# Minibinder design against a Paenibacillus GAF domain-containing protein

Target, a GAF domain-containing protein from Paenibacillus: MTKEERDVAAVELLKLLLTSTDSDVAALGEAEAETRKLKWLLVEGGASPRTERIRQKMSDGLTGSALRSGRVIKLDSGLADKDFFKLGEAIVLTERLRAAAALPLYPSKHHALVAIIGRRRDESYSAAAMSRADEVGRLLSACWRSDAQ

Starting minibinder: MAEKVQEMLEKLFEIYLKKEGIKFLSKKKRKKYFFKFVIKYFNVVYKLVEEYEKKTGKSVNDPKFLKKVAKKIFN

This is the structural model for those sequences.
């Protein structure tokens, strides 16, 4: 699988992630250990051109918590705007998300990716939606494993 | 749940190939066709599996359920 074929497949899977979880935004990020930064490789459903240019510390926000713990980190509904700011998750602020979840993805031992899904409405993700997100996340990871071959 | 849906999609894909009379696919073409199949049918299959397990408490490994799903999505 070429890099271009991988990127096309990943875009389709991010679109599937949007529809399967009823999300407004889905993004795939890469954690670079050398720079300690997270960058967004692909963004679907974004409203701002700045979203793709976000660079943040890989330790920050929901995505940092997900990468550090190896667990899905879900933002519950009902948070005030000031609490959203304290999360330190730039994509939540830039895209005006009111609900979000970060899914850590590990295609290989030395390569860490993270997916984020988000809703502009204040409705947190159900267990069923998170189960669907987990399955699509596995397909996303497989794209990077297939590319490494 | 995730492995159950993936397994179901694989089995449905085999049924689809038989119905279309497709006997011979290269490994590369098979992966491409299956990927498109997954994109098209993931949401509907996932919903049917969730409903079946919720209503019946039964495993989706039932061959009768597989045939029922195939009839529903390919017609």
């Amino acid at each position: 699988m070429t890099k271009e074929e991988r990127d096309v497949a990943a875009v389709e899977l991010l679109k599937l992630l949007l529809t399967s979880t009823d999300s407004d935004v889905a993004a795939l990020g890469e954690a670079e250990a050398e720079t300690r930064k997270l960058k967004w490789l692909l963004v679907e459903g974004g409203a701002s051109p700045r979203t793709e240019r976000i660079r943040q510390k890989m330790s920050d926000g929901l995505t940092g918590s997900a990468l550090r713990s190896g667990r899905v980190i879900k933002l519950d509904s009902g948070l005030a705007d000031k609490d959203f700011f304290k999360l330190g998750e730039a994509i939540v602020l830039t895209e005006r998300l009111r609900a979000a979840a970060a899914l850590p993805l590990y295609p290989s031992k030395h390569h860490a990716l993270v997916a984020i899904i988000g809703r502009r409405r204040d409705e947190s993700y159900s267990a069923a939606a998170m189960s669907r997100a987990d399955e699509v996340g596995r397909l996303l990871s497989a794209c990077w494993r297939s590319d490494a071959q | 749940m995730a492995e159950k849906v993936q397994e179901m999609l694989e089995k449905l894909f085999e049924i689809y190939l038989k119905k279309e009379g497709i006997k011979f696919l290269s490994k590369k073409k098979r992966k491409k066709y299956f990927f498109k199949f997954v994109i098209k049918y993931f949401n509907v299959v996932y919903k049917l599996v969730e409903e079946y397990e919720k209503k019946t408490g039964k495993s989706v490994n039932d061959p009768k359920f597989l045939k029922k799903v195939a009839k529903k999505i390919f017609n």

All structures and outcomes here were computed predictions, untested by experiment.

## Step 1

The starting binder, the first incumbent, received Met1→Leu, Lys27→Pro and Asn43→Phe. Met1 had grazed target Ser131, Lys27 had no steady partner, and Asn43 had hydrogen-bonded to target Thr19 beside Ser20. The predicted change in binding was a large decrease. The variant could not be placed reliably, perhaps because proline disrupted the binder's second helix.

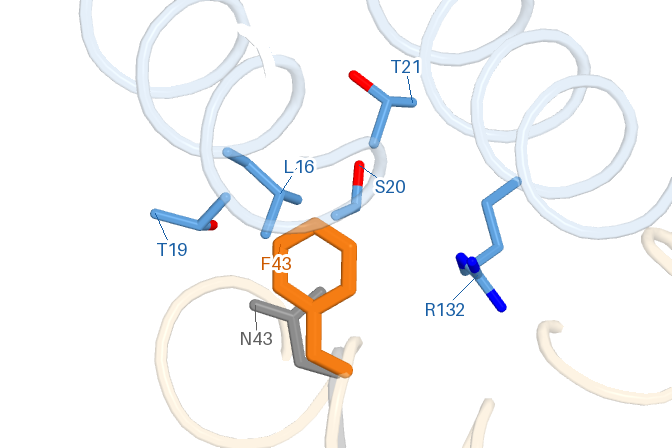
Asn43→Phe overlaid on the incumbent's pose near target Thr19 and Ser20, with the old side chain gray, the new orange and target residues blue. These views use one predicted model apiece and draw its polar contacts as dashes; the text follows the consensus of the predictions, so the two can differ.

## Step 2

The changes were Ala2→Leu, Gln6→Tyr and Tyr46→Ala. Ala2 and, faintly, Gln6 had touched target Glu135; Tyr46 had hydrogen-bonded to target Ser131 and leaned on Arg132. Affinity was estimated to be far below the incumbent's. No dependable pose emerged, possibly because alanine supplied neither tyrosine's ring nor its hydroxyl.

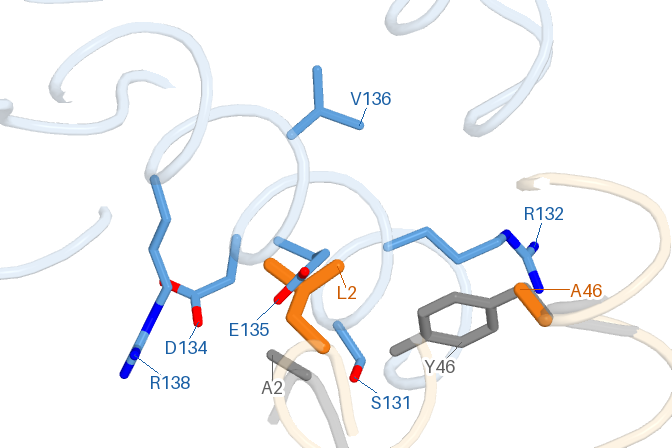
Ala2→Leu and Tyr46→Ala overlaid on the incumbent's pose near target Ser131, Arg132 and Glu135.

## Step 3

Next came Gln6→Glu, Ile39→Val and Asn43→Phe. Gln6 had brushed target Glu135, Ile39 had rested against target Glu12 and Leu16, and Asn43 had bonded to target Thr19. In the model, the variant appeared to outbind the incumbent, and it took over.

The pose shifted. Glu6 reached target Leu139, Val39 kept only Glu12, and Phe43 spread across target Leu16, Ser20, Arg132, Glu135 and Val136. Covering that partly hydrophobic patch plausibly outweighed the lost hydrogen bond. Step 1's loss therefore probably did not stem from Phe43 alone.

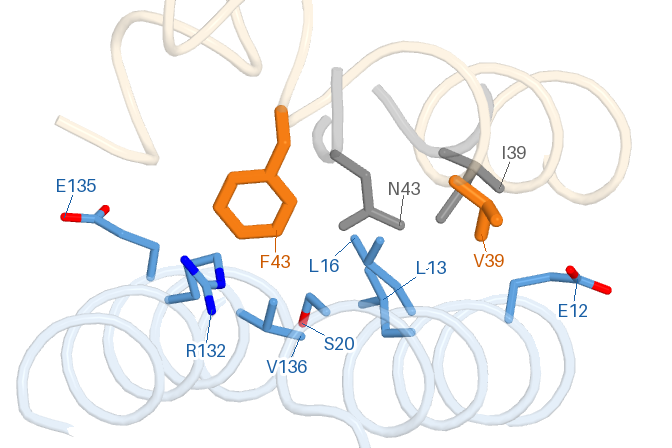
Asn43→Phe and Ile39→Val with target Glu12, Leu16, Ser20 and Val136.

## Step 4

This step combined Lys32→Ala, Val38→Ala and Lys54→Glu. Lys32 had lain against target Val8, Val38 had skimmed target Leu13, Leu16 and Leu139, and Lys54 had no lasting contact. The model said the changes greatly weakened the interface. The pose was uncertain; losing Lys32 or making the binder less positive may have mattered.

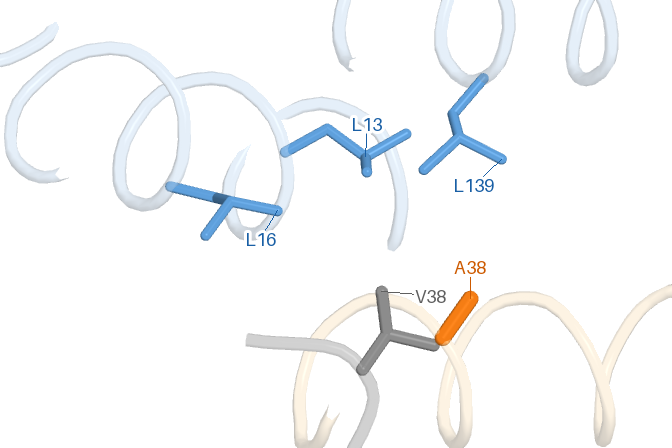
Val38→Ala with target Leu13, Leu16 and Leu139.

## Step 5

The binder received Glu6→Gln, Phe43→Asn and Tyr46→Asn. Glu6 had touched target Leu139, Phe43 had covered the patch around target Leu16, and Tyr46 had hydrogen-bonded to target Glu135. Set against the incumbent, the variant's predicted binding was inferior.

The pose moved. Gln6 only grazed target Glu135, Asn43 regained target Thr19, and Asn46 met target Arg132, which also formed a salt bridge with binder Glu50. These polar contacts apparently could not replace two aromatic rings.

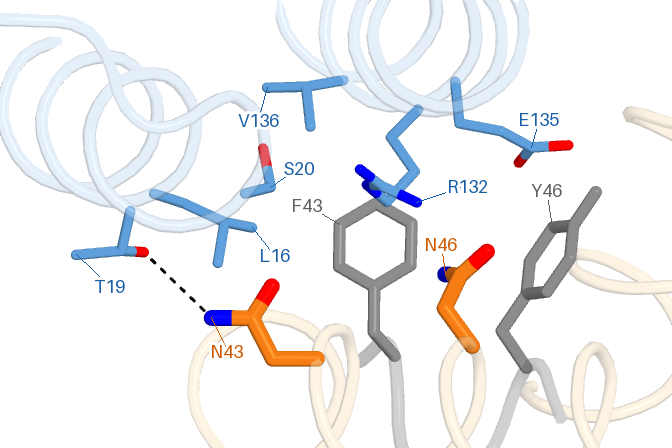
Phe43→Asn and Tyr46→Asn with target Leu16, Thr19, Arg132 and Glu135.

## Step 6

The changes were Met1→Leu, Lys28→Gly and Val38→Ala. Met1 had brushed target Glu135, Lys28 had formed a salt bridge with target Glu4, and Val38 had skimmed three target leucines. The expected effect on affinity was strongly beneficial, making this the incumbent.

Leu1 had no steady partner, Gly28 grazed target Met1, and Ala38 settled against target Leu139. In the shifted pose, binder Val5 met target Glu135, binder Leu9 met target Leu139, and binder Lys31 hydrogen-bonded to the backbone of target Cys143. Smaller side chains may have let the helix sit closer, although Ala38 had not sufficed in step 4.

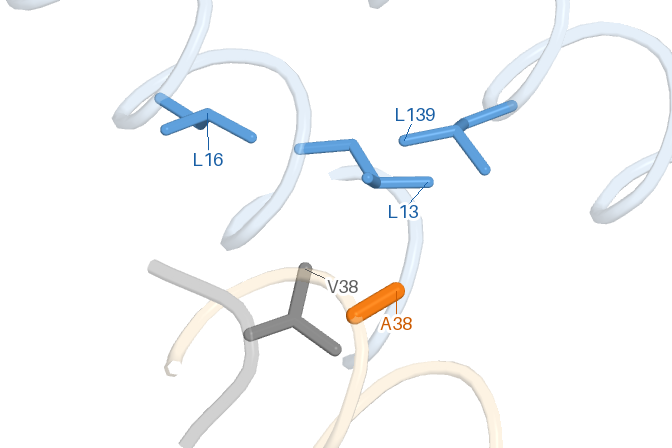
Val38→Ala beside target Leu13, Leu16 and Leu139.

## Step 7

Ala2→Ile, Ala38→Tyr and Phe42→Asn followed. Ala2 had lightly touched target Glu135 and Arg138, Ala38 had abutted target Leu139, and Phe42 had contacted target Leu16, Glu135, Val136 and Leu139. Predicted binding showed a large decrease. No reliable pose remained; tyrosine may have crowded the interface while asparagine left hydrophobic surface uncovered.

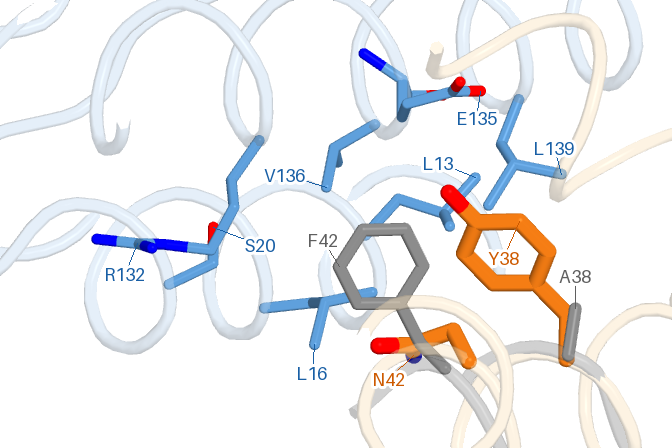
Phe42→Asn and Ala38→Tyr overlaid on the incumbent's pose near target Leu16, Val136 and Leu139.

## Step 8

This step made Phe34→Leu, Val39→Ile and Phe43→Trp. Phe34 had contacted target Leu139, Val39 target Glu12 and Leu13, and Phe43 target Leu16, Thr19 and Ser20. Estimated affinity was much lower than the incumbent's. The binder's placement was unresolved. All three stayed hydrophobic, suggesting that shape mattered too.

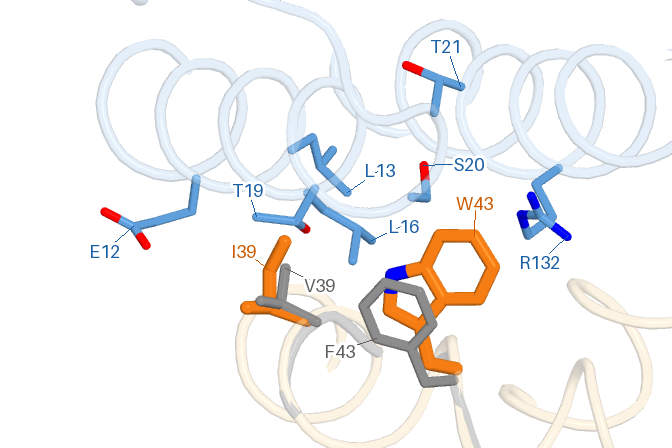
Phe43→Trp and Val39→Ile overlaid on the incumbent's pose near target Glu12, Leu16 and Ser20.

## Step 9

The binder received Lys4→Ala, Lys32→Met and Phe42→Trp. Lys4 had grazed target Glu135, Lys32 had touched target Met1 and formed a salt bridge with Glu5, and Phe42 had sat between target Leu16 and Leu139. The modelled variant appeared to underperform the incumbent badly. It had no trustworthy pose. Methionine could not keep the salt bridge, and tryptophan may have been too bulky.

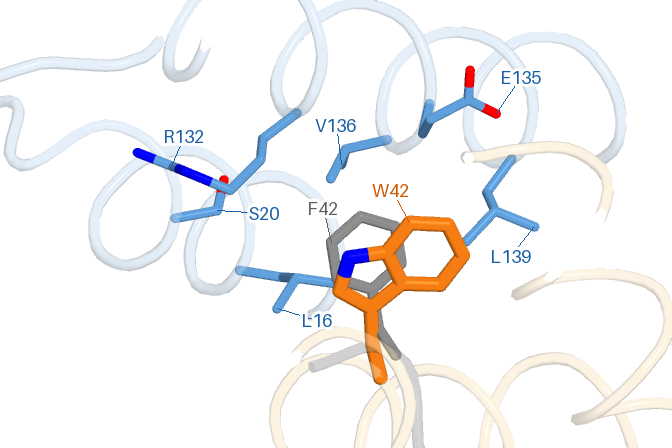
Phe42→Trp with target Leu16, Val136 and Leu139.

## Step 10

The changes were Ala2→Thr, Gly28→Ile and Val39→Ile. Ala2 had skimmed target Glu135 and Arg138, Gly28 had brushed target Met1, and Val39 had rested on target Glu12 and Leu13. The model indicated a much weaker interface. The pose was undetermined. Ile39 had been accommodated in the starting design, so any crowding probably depended on the newer arrangement.

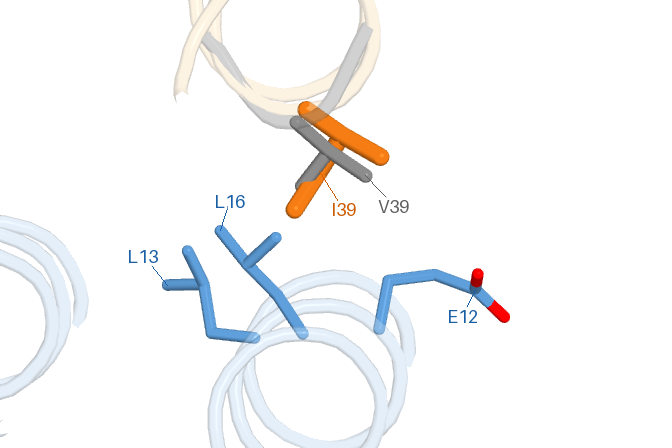
Val39→Ile overlaid on the incumbent's pose near target Glu12, Leu13 and Leu16.

## Step 11

Next came Ala2→Ser, Glu3→Gly and Glu7→Asn. Ala2 and Glu3, in the binder's opening loop, had only grazed target Glu135 and Arg138; Glu7 had no steady partner. Against the incumbent, computed binding was superior, and the variant was carried forward.

Ser2 hydrogen-bonded to target Asp134 and Arg138, while Asn7 stayed free. The backbones of binder Gly3, Lys4 and Glu6 gained hydrogen bonds to target Glu135. A helix's first turn exposes amide groups that suit a carboxylate, so Glu135 probably capped the binder's first helix. Removing two negative charges may have eased its approach.

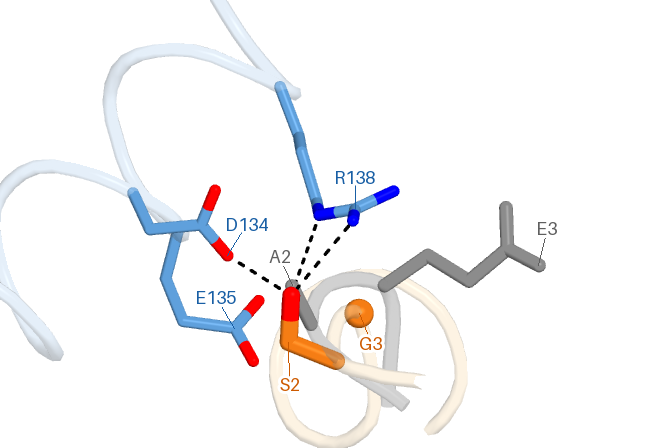
Ala2→Ser and Glu3→Gly with target Asp134, Glu135 and Arg138.

## Step 12

This step combined Gly3→Thr, Lys32→Tyr and Ala38→Met. Gly3's backbone had bonded to target Glu135, Lys32 had paired with target Glu5, and Ala38 had touched target Leu139. The expected effect on affinity was strongly detrimental. No credible pose was found. A lost charge pair and added bulk at two small positions were all plausible causes.

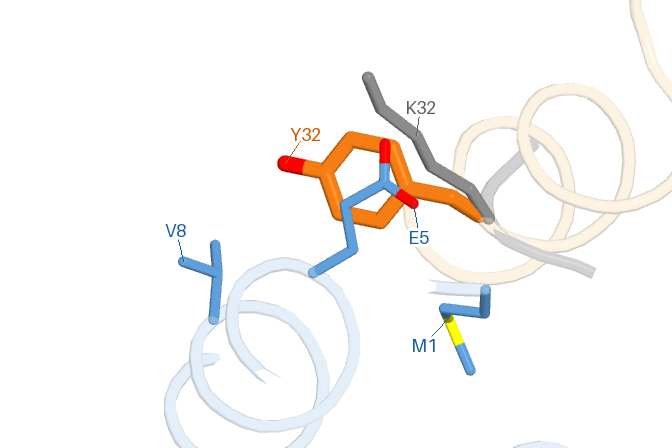
Lys32→Tyr with target Met1, Glu5 and Val8.

## Step 13

The changes were Lys31→Gln, Ala38→Ile and Phe43→Val. Lys31 had hydrogen-bonded to the backbones of target Ala142 and Arg145, Ala38 had met target Leu139, and Phe43 had covered target Leu16, Thr19 and Ser20. The predicted change in binding was a steep decrease.

Gln31 bonded to the backbone of target Met1 instead, and Val43 scarcely reached target Leu16. Ile38 kept target Leu139, but binder Phe34 and Phe35 lost it, suggesting that the larger residue held its neighbors away.

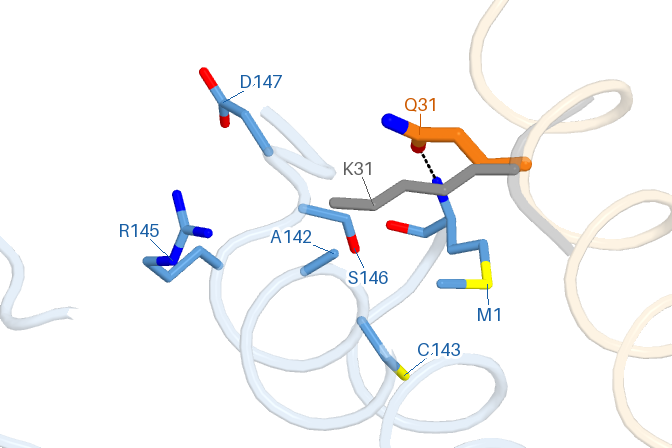
Lys31→Gln with target Met1, Ala142, Arg145 and Ser146.

## Step 14

The binder received Lys4→Ile, Phe34→Leu and Phe43→Thr. Lys4's backbone had bonded to target Glu135, Phe34 had touched target Leu139, and Phe43 had lain over target Leu16, Thr19 and Ser20. Affinity was estimated to be lower than the incumbent's.

Ile4 kept the backbone bond, which needed no particular side chain. Leu34 lost steady contact and Thr43 only brushed target Leu16, so both probably lacked phenylalanine's reach.

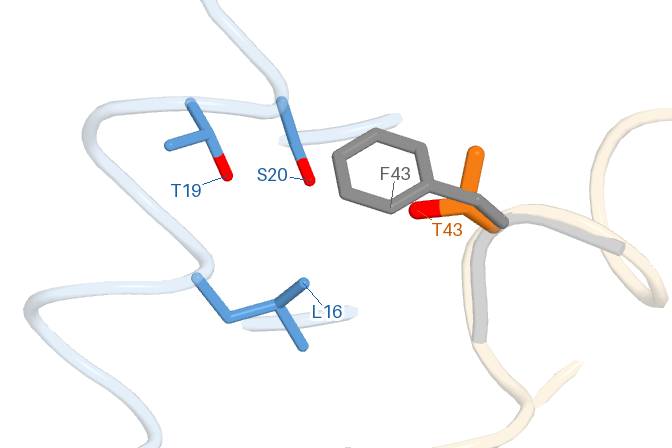
Phe43→Thr with target Leu16, Thr19 and Ser20.

## Step 15

Ala38→Ile, Phe42→Tyr and Tyr46→Ala followed. Ala38 and Phe42 had shared target Leu139, while Tyr46 had hydrogen-bonded to target Ser131 and lain along Arg132 and Glu135. The variant appeared in the model to fall far short of the incumbent. Its pose was unreliable. Tyr42 may have buried an unpaired hydroxyl, and Ala46 repeated step 2's loss of a ring.

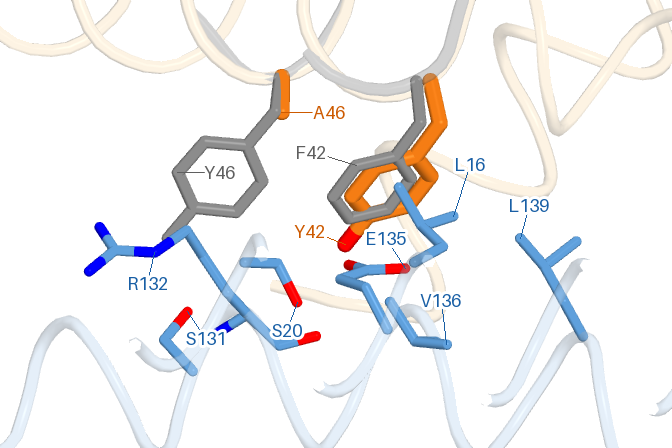
Phe42→Tyr and Tyr46→Ala overlaid on the incumbent's pose near target Ser131, Arg132 and Val136.

## Step 16

The changes were Gly3→Glu, Gly28→Lys and Phe43→Ala. Gly3 had bonded to target Glu135, Gly28 had grazed target Met1, and Phe43 had covered the patch at target Leu16. The model said the interface weakened sharply. The binder could not be positioned with confidence, plausibly because the Leu16 patch lost its cover and a negative charge returned beside Glu135.

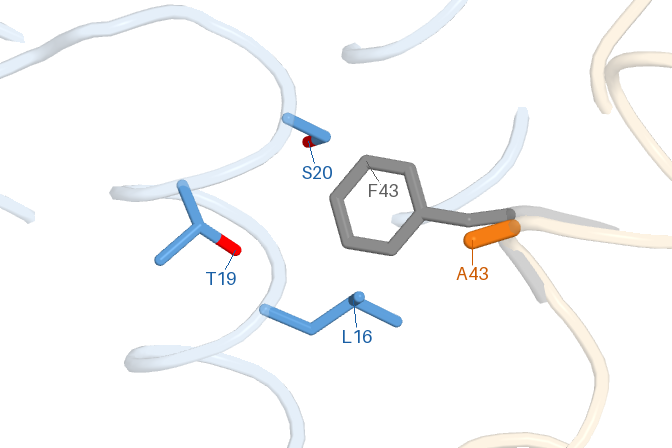
Phe43→Ala overlaid on the incumbent's pose near target Leu16, Thr19 and Ser20.

## Step 17

This step made Val5→Pro, Glu6→Arg and Lys31→Tyr. The backbones of Val5 and Glu6 had bonded to target Glu135, Glu6 had also touched target Arg138 and Leu139, and Lys31 had bonded to target Ala142 and Arg145. Compared with the incumbent, predicted binding was far inferior. No pose was dependable. Proline had no amide hydrogen to donate, Arg6 may have repelled target Arg138, and tyrosine lacked lysine's charged tip.

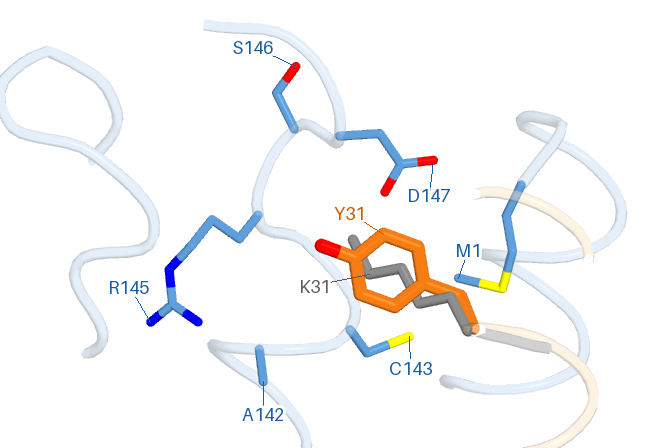
Lys31→Tyr overlaid on the incumbent's pose near target Ala142, Cys143 and Arg145.

## What the predictions favored

The best design came from step 11 and carried the changes of steps 3, 6 and 11. Its interface was confidently modelled, and its predicted binding was far better than the starting binder's.

Final sequence: LSGKVENMLEKLFEIYLKKEGIKFLSKGKRKKYFFKFAVKYFFVVYKLVEEYEKKTGKSVNDPKFLKKVAKKIFN

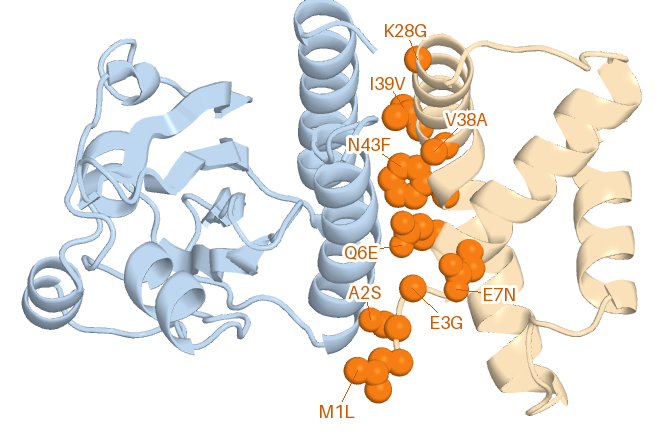
The final complex, with the target pale blue, the binder pale orange and side chains differing from the start as orange spheres.

Since changes always came in threes, each position's preference remained an inference. The predictions favored phenylalanines at binder positions 34, 35, 42 and 43, together covering target Leu13, Leu16, Val136 and Leu139, with compact Ala38 and Val39 between them.

Around that core, they favored binder Tyr46 at target Ser131 and Arg132, a lysine at 31 for the backbones of target Ala142 and Arg145, and another at 32 for target Glu5. At the binder's N-terminus, they favored Ser2 for target Asp134 and Arg138, and glycine at 3 beginning a run of backbone amides directed at target Glu135.

The patterns to avoid, by these predictions, were added bulk at binder positions 3, 28, 38 or 39, replacing the phenylalanines at 34, 42 or 43, shrinking Tyr46, removing the charge at 31 or 32, and proline at 5 or 27.